Engineer: The target is a putative Crp/Fnr family transcriptional regulator from Bacteroidales.

Target sequence: MNFELTKRYFQKYTSFSENEWKTISSYIHFKTIARGEILLQQDHICKSIYLILSGALIYYKITDKGEEATTDFAFEGDWVTDNRSRLSETPAHLNIKAWEDTEVAFIQQKDLEVLFNEVPRMERLGRILVEGAYVKLVQRSVDLQILSAEERYQKLSAEYPQAFLRLPLYHLANYLGIAPKSLSRIRNKK

Starting minibinder: NNSSYSRFLLLILLEELIELFEALIKMYKKFIKENPDSKEAKYDKKKAKDYKVMKKETKRIYKRRR

Predicted starting complex, target first:
């Protein structure tokens, strides 16, 4: 259990007093998700919010042909969940699995609700995280409509350089909304 | 080719955005319910209303693109 690293990630957007952190950390669980293991399966209810301490997770949907289409990914320091499924207690419409052996810190939704009353600043962190997810989705949607494939590639390379070392071409192409052949050409220009 | 890949991803992202607006609306409605007389209640009501508008607009865009 790596509470010191976990604390640094929790405090990215706000700080907690020593007493606040003691209370928050009493609700934190840790687990390892083996490569290929499903963290969240479609039609199941998401019951937790997860923070990646090491490893990589991918979000994906199953196409009409039964193939996995990657929609997002996450690395160390990223928060992972299905916000609608978790907050509304409704079945998820997406899947999340480990791309690498992954260690997470997590808090169950039922405990978050108690924690928000005990540490109001934790509720502020929760708002920041859900609204941050909204901003990201809006930006990606706009980028798909306005930016070229090469511009989206360059933006991803600047924002998440480790993705190009850790993910295969197929997943990167899915995330960028481009054909794998097109991504291969863009990469080879350098 | 790239237009089909980007359209496929865009539809997925718009659907996820609609779902995320549902989550945000629910979150702010809960804050209002639990603290109806707080000074933050006016702000929370405005946020919930704004996300409802954004959800409706996103649904309209999704239907047009589908």
């Amino acid at each position: 259990m790596n509470f010191e690293l976990t604390k640094r990630y929790f405090q990215k957007y706000t700080s907690f007093s020593e007493n606040e952190w003691k209370t928050i950390s009493s609700y934190i669980h840790f687990k390892t998700i083996a490569r290929g293991e499903i963290l969240l399966q479609q039609d199941h209810i998401c019951k937790s919010i997860y923070l990646i301490l090491s490893g990589a997770l991918i979000y994906y949907k199953i196409t009409d042909k039964g193939e996995e289409a990657t929609t997002d990914f996450a690395f160390e320091g990223d928060w992972v969940t299905d916000n609608r499924s978790r907050l509304s207690e409704t079945p998820a419409h997406l899947n999340i699995k480990a791309w690498e052996d992954t260690e997470v810190a997590f808090i169950q939704q039922k405990d978050l609700e108690v924690l928000f009353n005990e540490v109001p600043r934790m509720e502020r962190l929760g708002r920041i995280l859900v609204e941050g997810a909204y901003v990201k989705l809006v930006q990606r949607s706009v980028d798909l409509q306005i930016l070229s494939a090469e511009e989206r590639y360059q933006k991803l390379s600047a924002e998440y350089p480790q993705a190009f070392l850790r993910l295969p071409l197929y997943h990167l192409a899915n995330y960028l909304g481009i054909a794998p052949k097109s991504l291969s050409r863009i990469r080879n220009k350098k | 080719n790239n237009s089909s890949y980007s359209r496929f991803l865009l539809l997925i992202l718009l659907e996820e955005l609609i779902e995320l607006f549902e989550a945000l609306i629910k979150m702010y409605k809960k804050f209002i319910k639990e603290n109806p007389d707080s000074k933050e209640a006016k702000y929370d009501k405005k946020k919930a209303k704004d996300y409802k508008v954004m959800k409706k607009e996103t649904k309209r865009i999704y239907k047009r693109r589908r």

Analyst: All structures and binding changes here are computational predictions, not measurements.

Engineer: What happens with binder mutations E15R, L20D, F21L and K30P?

Analyst: This design is expected to be a much weaker binder. L20 lies against target N83, A133, Y134 and L137, while aspartate keeps only L137. P30 loses the salt bridge to target E113. A charge in a greasy site and a proline in the first helix are both plausible costs.

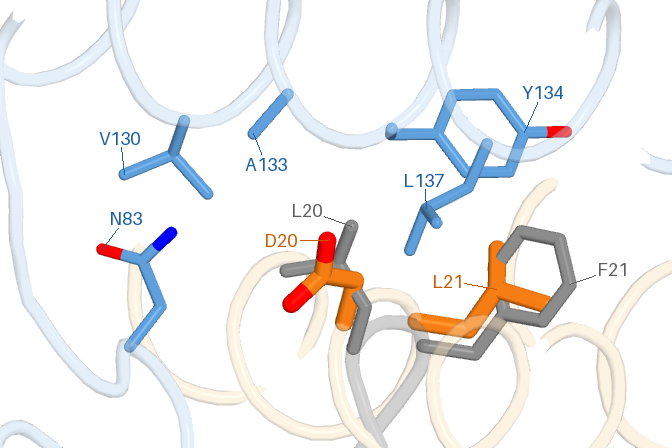
L20D and F21L near target N83, Y134 and L137, with old side chains gray, new ones orange and target residues blue. Only one of the repeated predictions is pictured each time, with dashes for its possible hydrogen bonds; the text follows the consensus of the predictions, so the two can differ.

Engineer: And E19D alone?

Analyst: Predicted binding hardly changes. The shorter acid keeps the salt bridge to target R84 and the hydrogen bond to H93. It also avoids the like charge of target D82, with no evident benefit.

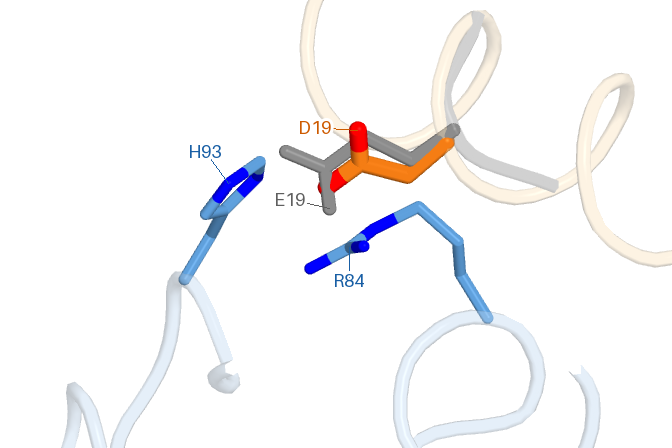
E19D with target R84 and H93.

Engineer: What about K26V?

Analyst: We can expect a stronger binder, and this becomes the current lead. Lysine rests on target L87 and S88, valine on L87 alone. Binder K30 gains a hydrogen bond to that leucine's backbone, and binder F31 reaches target F116. A compact hydrophobic group probably suits the leucine and lets this stretch settle.

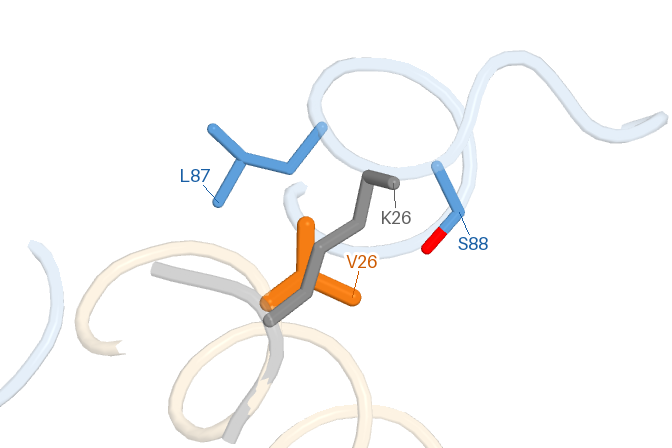
K26V with target L87 and S88.

Engineer: Keeping V26, what do N2D, L10I, Y28F and F31L do?

Analyst: They are expected to make a weaker binder. D2 preserves asparagine's contacts, but I10 loses target Q145, and L31 loses target F116 and R127. F28 lacks the hydroxyl that bonds to target E131. Any of these losses could contribute.

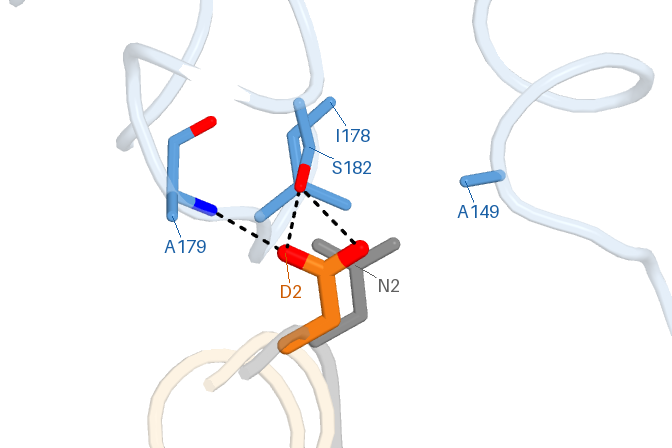
N2D with target I178, A179 and S182.

Engineer: How about L10M, L24F, K30E and F31L?

Analyst: The prediction is a far weaker binder, in a different pose. L24 fits against target V130, E131 and Y134, whereas phenylalanine meets E131 and V135. E30 loses lysine's bonds to target L87 and E113. Extra bulk and a reversed charge may both upset the fit.

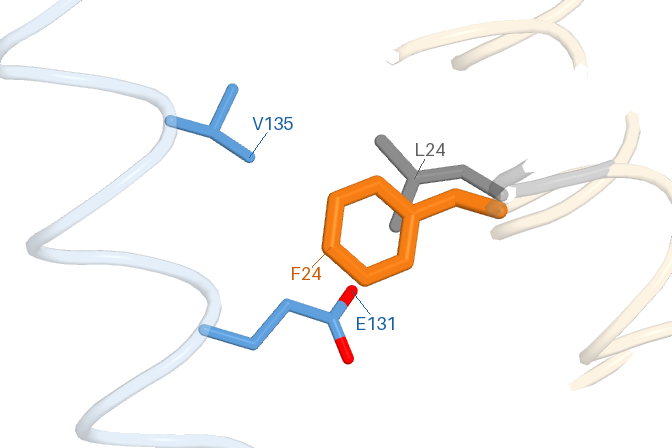
L24F with target E131 and V135, the old binder overlaid on the new pose.

Engineer: And Y5E, L17M, F21I and A23R?

Analyst: Expect a binder of similar strength. M17 adds target Y134, and R23 trades target N83 for L87 and S88. E5 leaves target P180, and binder N2 loses its hold on target I178, A179 and S182. Either gains offset losses or these contacts matter little.

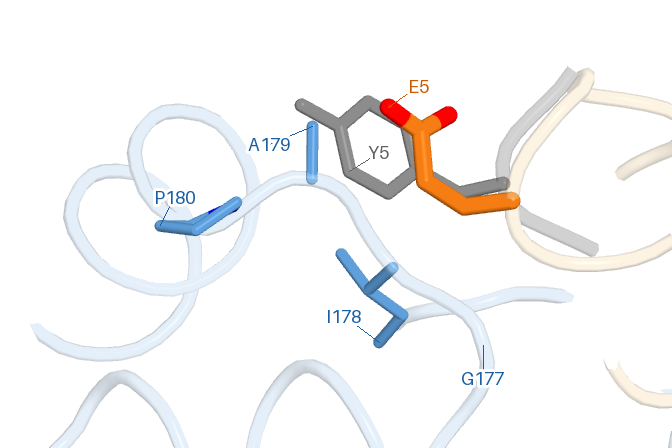
Y5E with target G177, I178, A179 and P180.

Engineer: What does N35H do, in the binder's loop?

Analyst: It leaves predicted binding about level. Asparagine only grazes target E123, while histidine hydrogen-bonds to it. At the interface's edge, that bond may be worth little more than one to water.

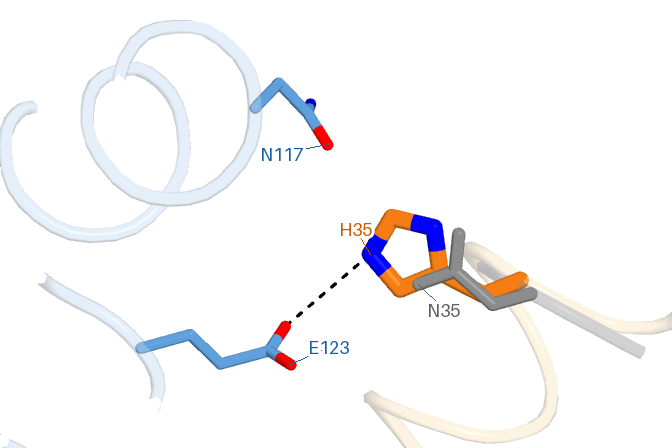
N35H with target N117 and E123.

Engineer: What about Y5S, L24Q, M54Q and R65N?

Analyst: A much weaker binder is expected. Q24 keeps target V130 but loses E131 and Y134, and S5 retains only target I178. In the second helix, N65 drops arginine's hydrogen bond to target Q145. Putting a polar group in leucine's central, hydrophobic seat is one likely cost.

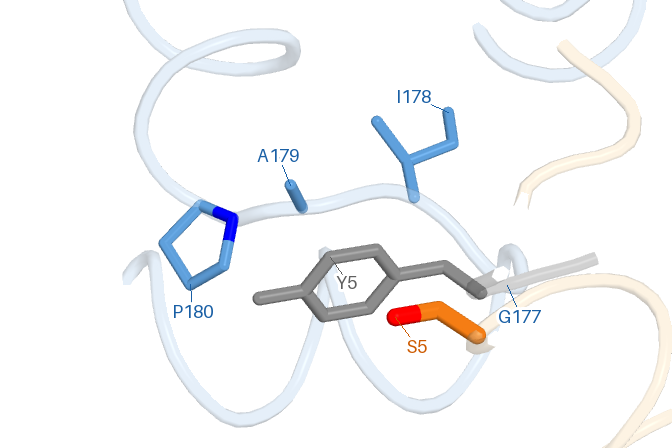
Y5S with target G177, I178, A179 and P180.

Engineer: And L9M, L17I, L20Q and E34R?

Analyst: This design is expected to be a stronger binder and is now the current lead. E34 sits near the like charge of target E123, whereas arginine forms a salt bridge there and contacts target F116 and N117. Q20 leaves target N83 but hydrogen-bonds to V130's backbone. M9 still touches target L144, and I17 still touches target L137 and V138. The charge reversal plausibly helps, though it is not tested alone.

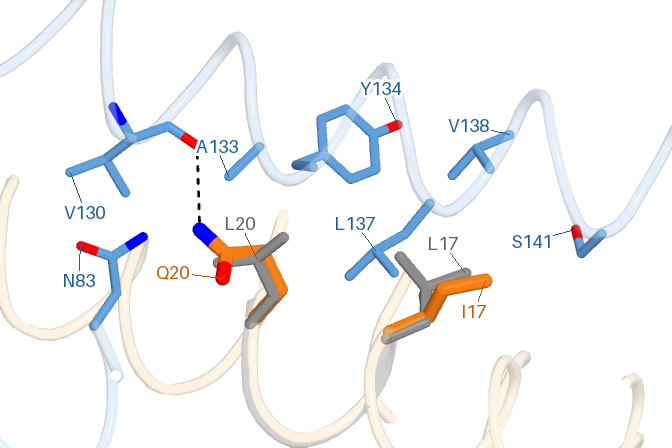
L20Q and L17I with target V130, Y134, L137 and V138.

Engineer: With those four retained, what about Y5E, E16D and E19D?

Analyst: No real change in strength is predicted. D16 makes a salt bridge to target K61, which glutamate merely touches, and D19 holds target R84 and H93. E5 again loses target P180. Both acidic positions seem to tolerate shortening.

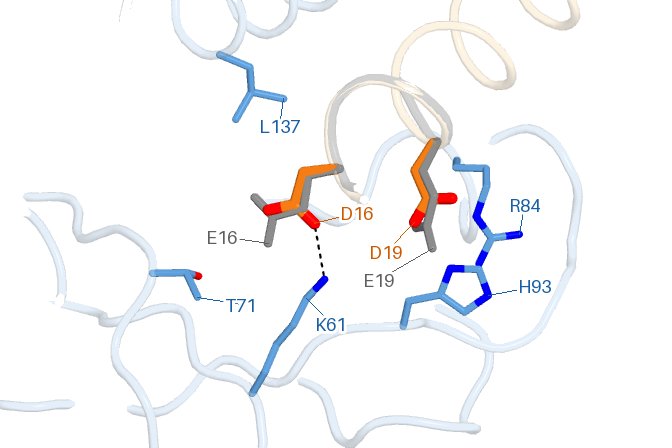
E19D and E16D with target K61, R84, H93 and L137.

Engineer: How do Q20T, F21A and F31M fare?

Analyst: They give what is expected to be a stronger binder, so all three enter the current lead. T20 gives up the bond to target V130 and touches only Y134, which A21 now scarcely reaches. M31 keeps target E123 but loses F116 and R127. Meanwhile, binder I17 gains target Y134, and binder K30 regains its bond to target L87. Smaller side chains may let the helix seat better, but the contacts don't clearly explain the gain.

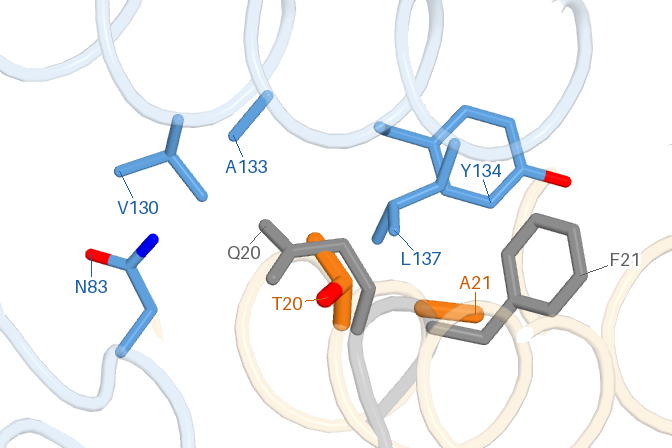
Q20T and F21A with target V130, Y134 and L137.

Engineer: From there, what of Y5E, M9L, E19D and M54K?

Analyst: The expected strength stays about the same. Like methionine, L9 covers target L144, and it adds G177. K54 still lies on target Y134, perhaps because lysine's long carbon chain can stand in for methionine.

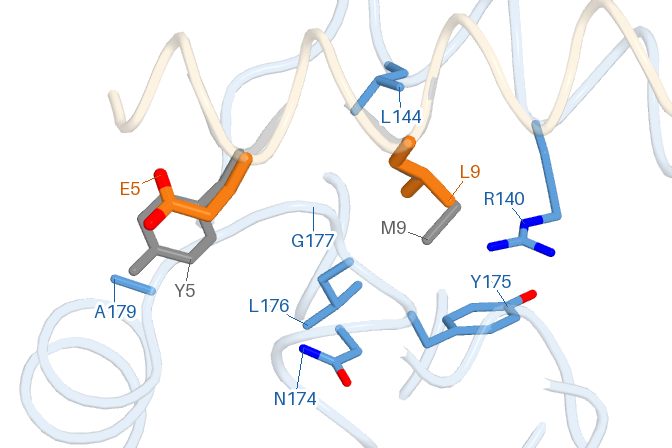
M9L and Y5E with target L144, G177 and A179.

Engineer: And I17L, M31L, N35H and S38G?

Analyst: Neither a stronger nor a weaker binder is predicted. The leucines reproduce the old contacts, L17 with target Y134, L137 and V138, and L31 with target E123. H35 again bonds to E123, while binder position 38 has no steady contact either way.

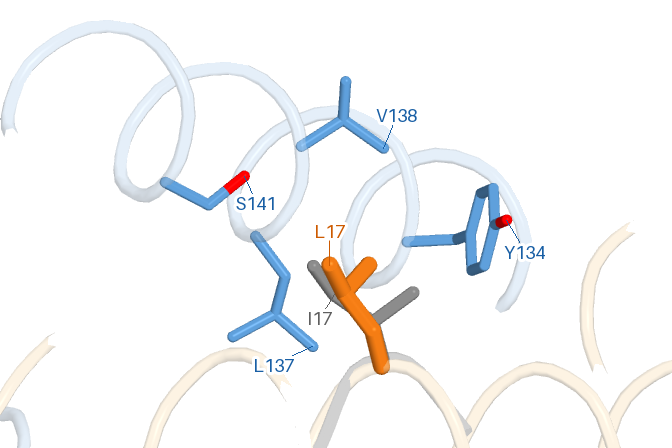
I17L with target Y134, L137 and V138.

Engineer: What about L13S, T20I, K30V and Y51W?

Analyst: This one is expected to be a far weaker binder. Although I20 adds target N83, V130 and L137, S13 loses target R140, and W51 loses the hydrogen bond to target E131. V30 forfeits both bonds to target L87 and E113. Every K30 replacement so far accompanies a large drop, suggesting lysine matters, though other mutations always come with it.

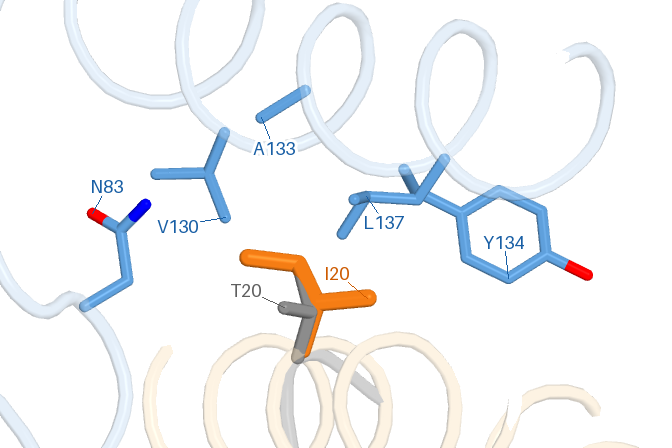
T20I with target N83, V130, Y134 and L137.

Engineer: How about T20V, E22F, L24M and M27Y?

Analyst: Together they make for a weaker predicted binder. V20 adds target L137, F22 adds target S88, and Y27 forms new hydrogen bonds to target E123 and R127. However, M24 loses target Y134, and binder R34 loses its salt bridges to target E113 and E123. The bulky tyrosine may be displacing that arginine.

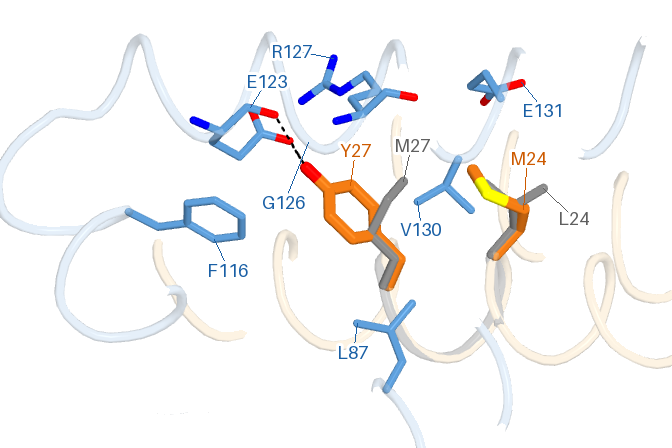
M27Y and L24M with target E123, R127, V130 and E131.

Engineer: And Y5E, E19D and Y51F?

Analyst: The design is expected to be an equally strong binder. E5 and D19 keep most of the old contacts. F51 stays on target Y134 without tyrosine's hydrogen bond to E131, so that bond appears dispensable.

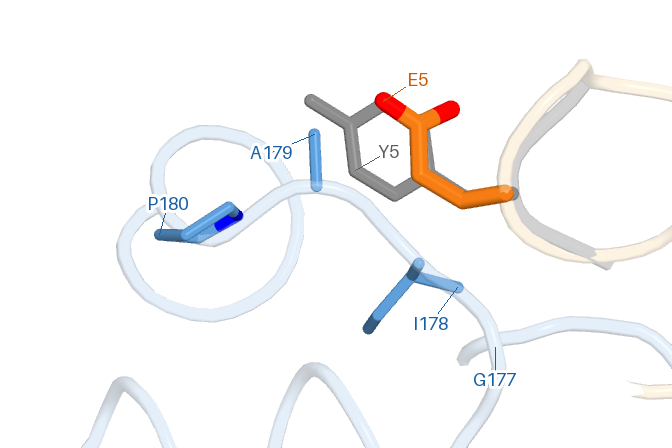
Y5E with target G177, I178, A179 and P180.

Engineer: What do N2D, Y5H and L13S do?

Analyst: Predicted strength holds steady. D2 keeps the hydrogen bonds to target A179 and S182, H5 loses target P180, and S13 keeps target S141 but not R140. This suggests L13S alone does not account for the earlier drop with K30V.

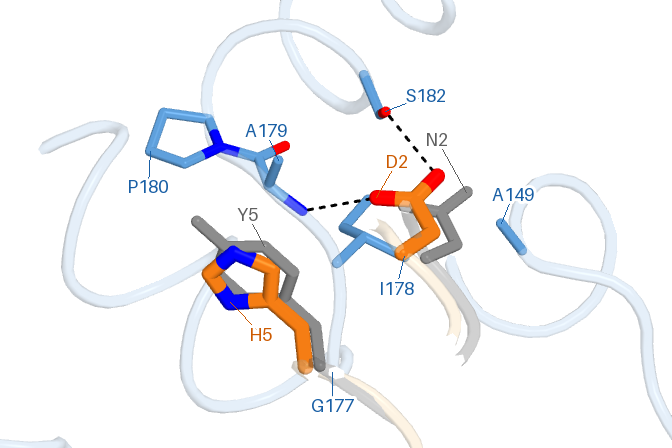
N2D and Y5H with target I178, A179, P180 and S182.

Engineer: And L10N?

Analyst: Again, a comparable binder is expected. Leucine rests against target S141 and Q145, while asparagine hydrogen-bonds to S141. That polar patch seems to accept either.

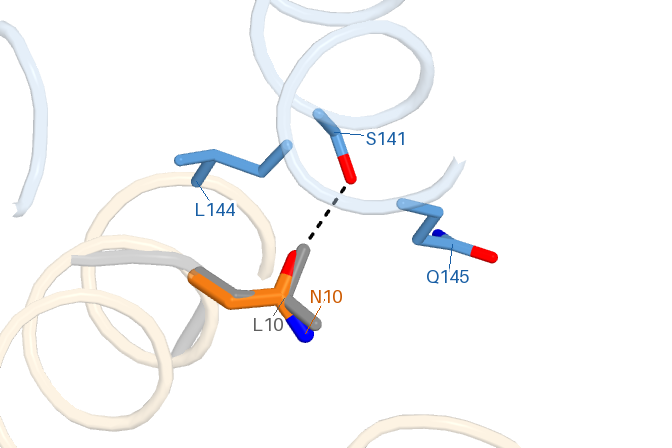
L10N with target S141, L144 and Q145.

Engineer: Which design is best overall?

Analyst: The current lead, carrying L9M, L17I, L20T, F21A, K26V, F31M and E34R. It is expected to be a much stronger binder than the start, and its interface is confidently predicted.

Final sequence: NNSSYSRFMLLILLEEIIETAEALIVMYKKMIKRNPDSKEAKYDKKKAKDYKVMKKETKRIYKRRR

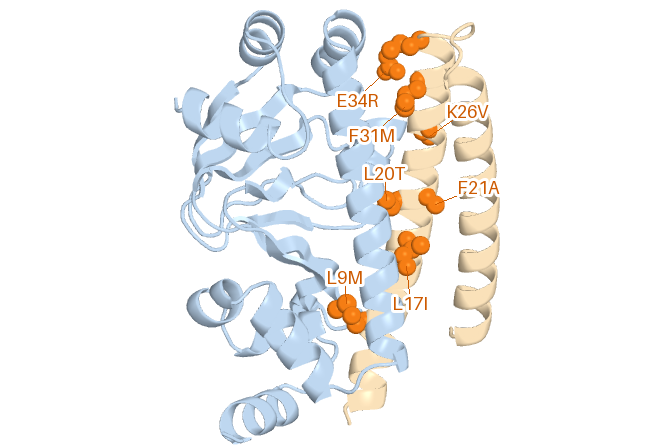
The final complex, with the target pale blue, the binder pale orange and side chains that differ from the start as orange spheres.

Engineer: So what does this target want from a binder?

Analyst: The predictions favor a long helix laid along target V130, Y134, L137 and V138, with a medium hydrophobic side chain at binder position 17 and leucine at 24. Neutral, polar threonine or glutamine works at 20, and alanine suffices at 21. Valine at 26, against target L87, is the only gain isolated to one mutation.

Around that core, they favor lysine at binder position 30 and arginine at 34, facing target E113 and E123, and an acid at 19 for target R84. Tyrosine at 28, bonded to target E131, is probably worth keeping. Binder positions 5, 10 and 35 look more permissive.

The predictions argue against replacing K30 or L24, an acid at 20 and a bulky ring at 27, although each warning rests on combined mutations. Extra contacts alone are a poor guide, especially when they come at the expense of existing salt bridges.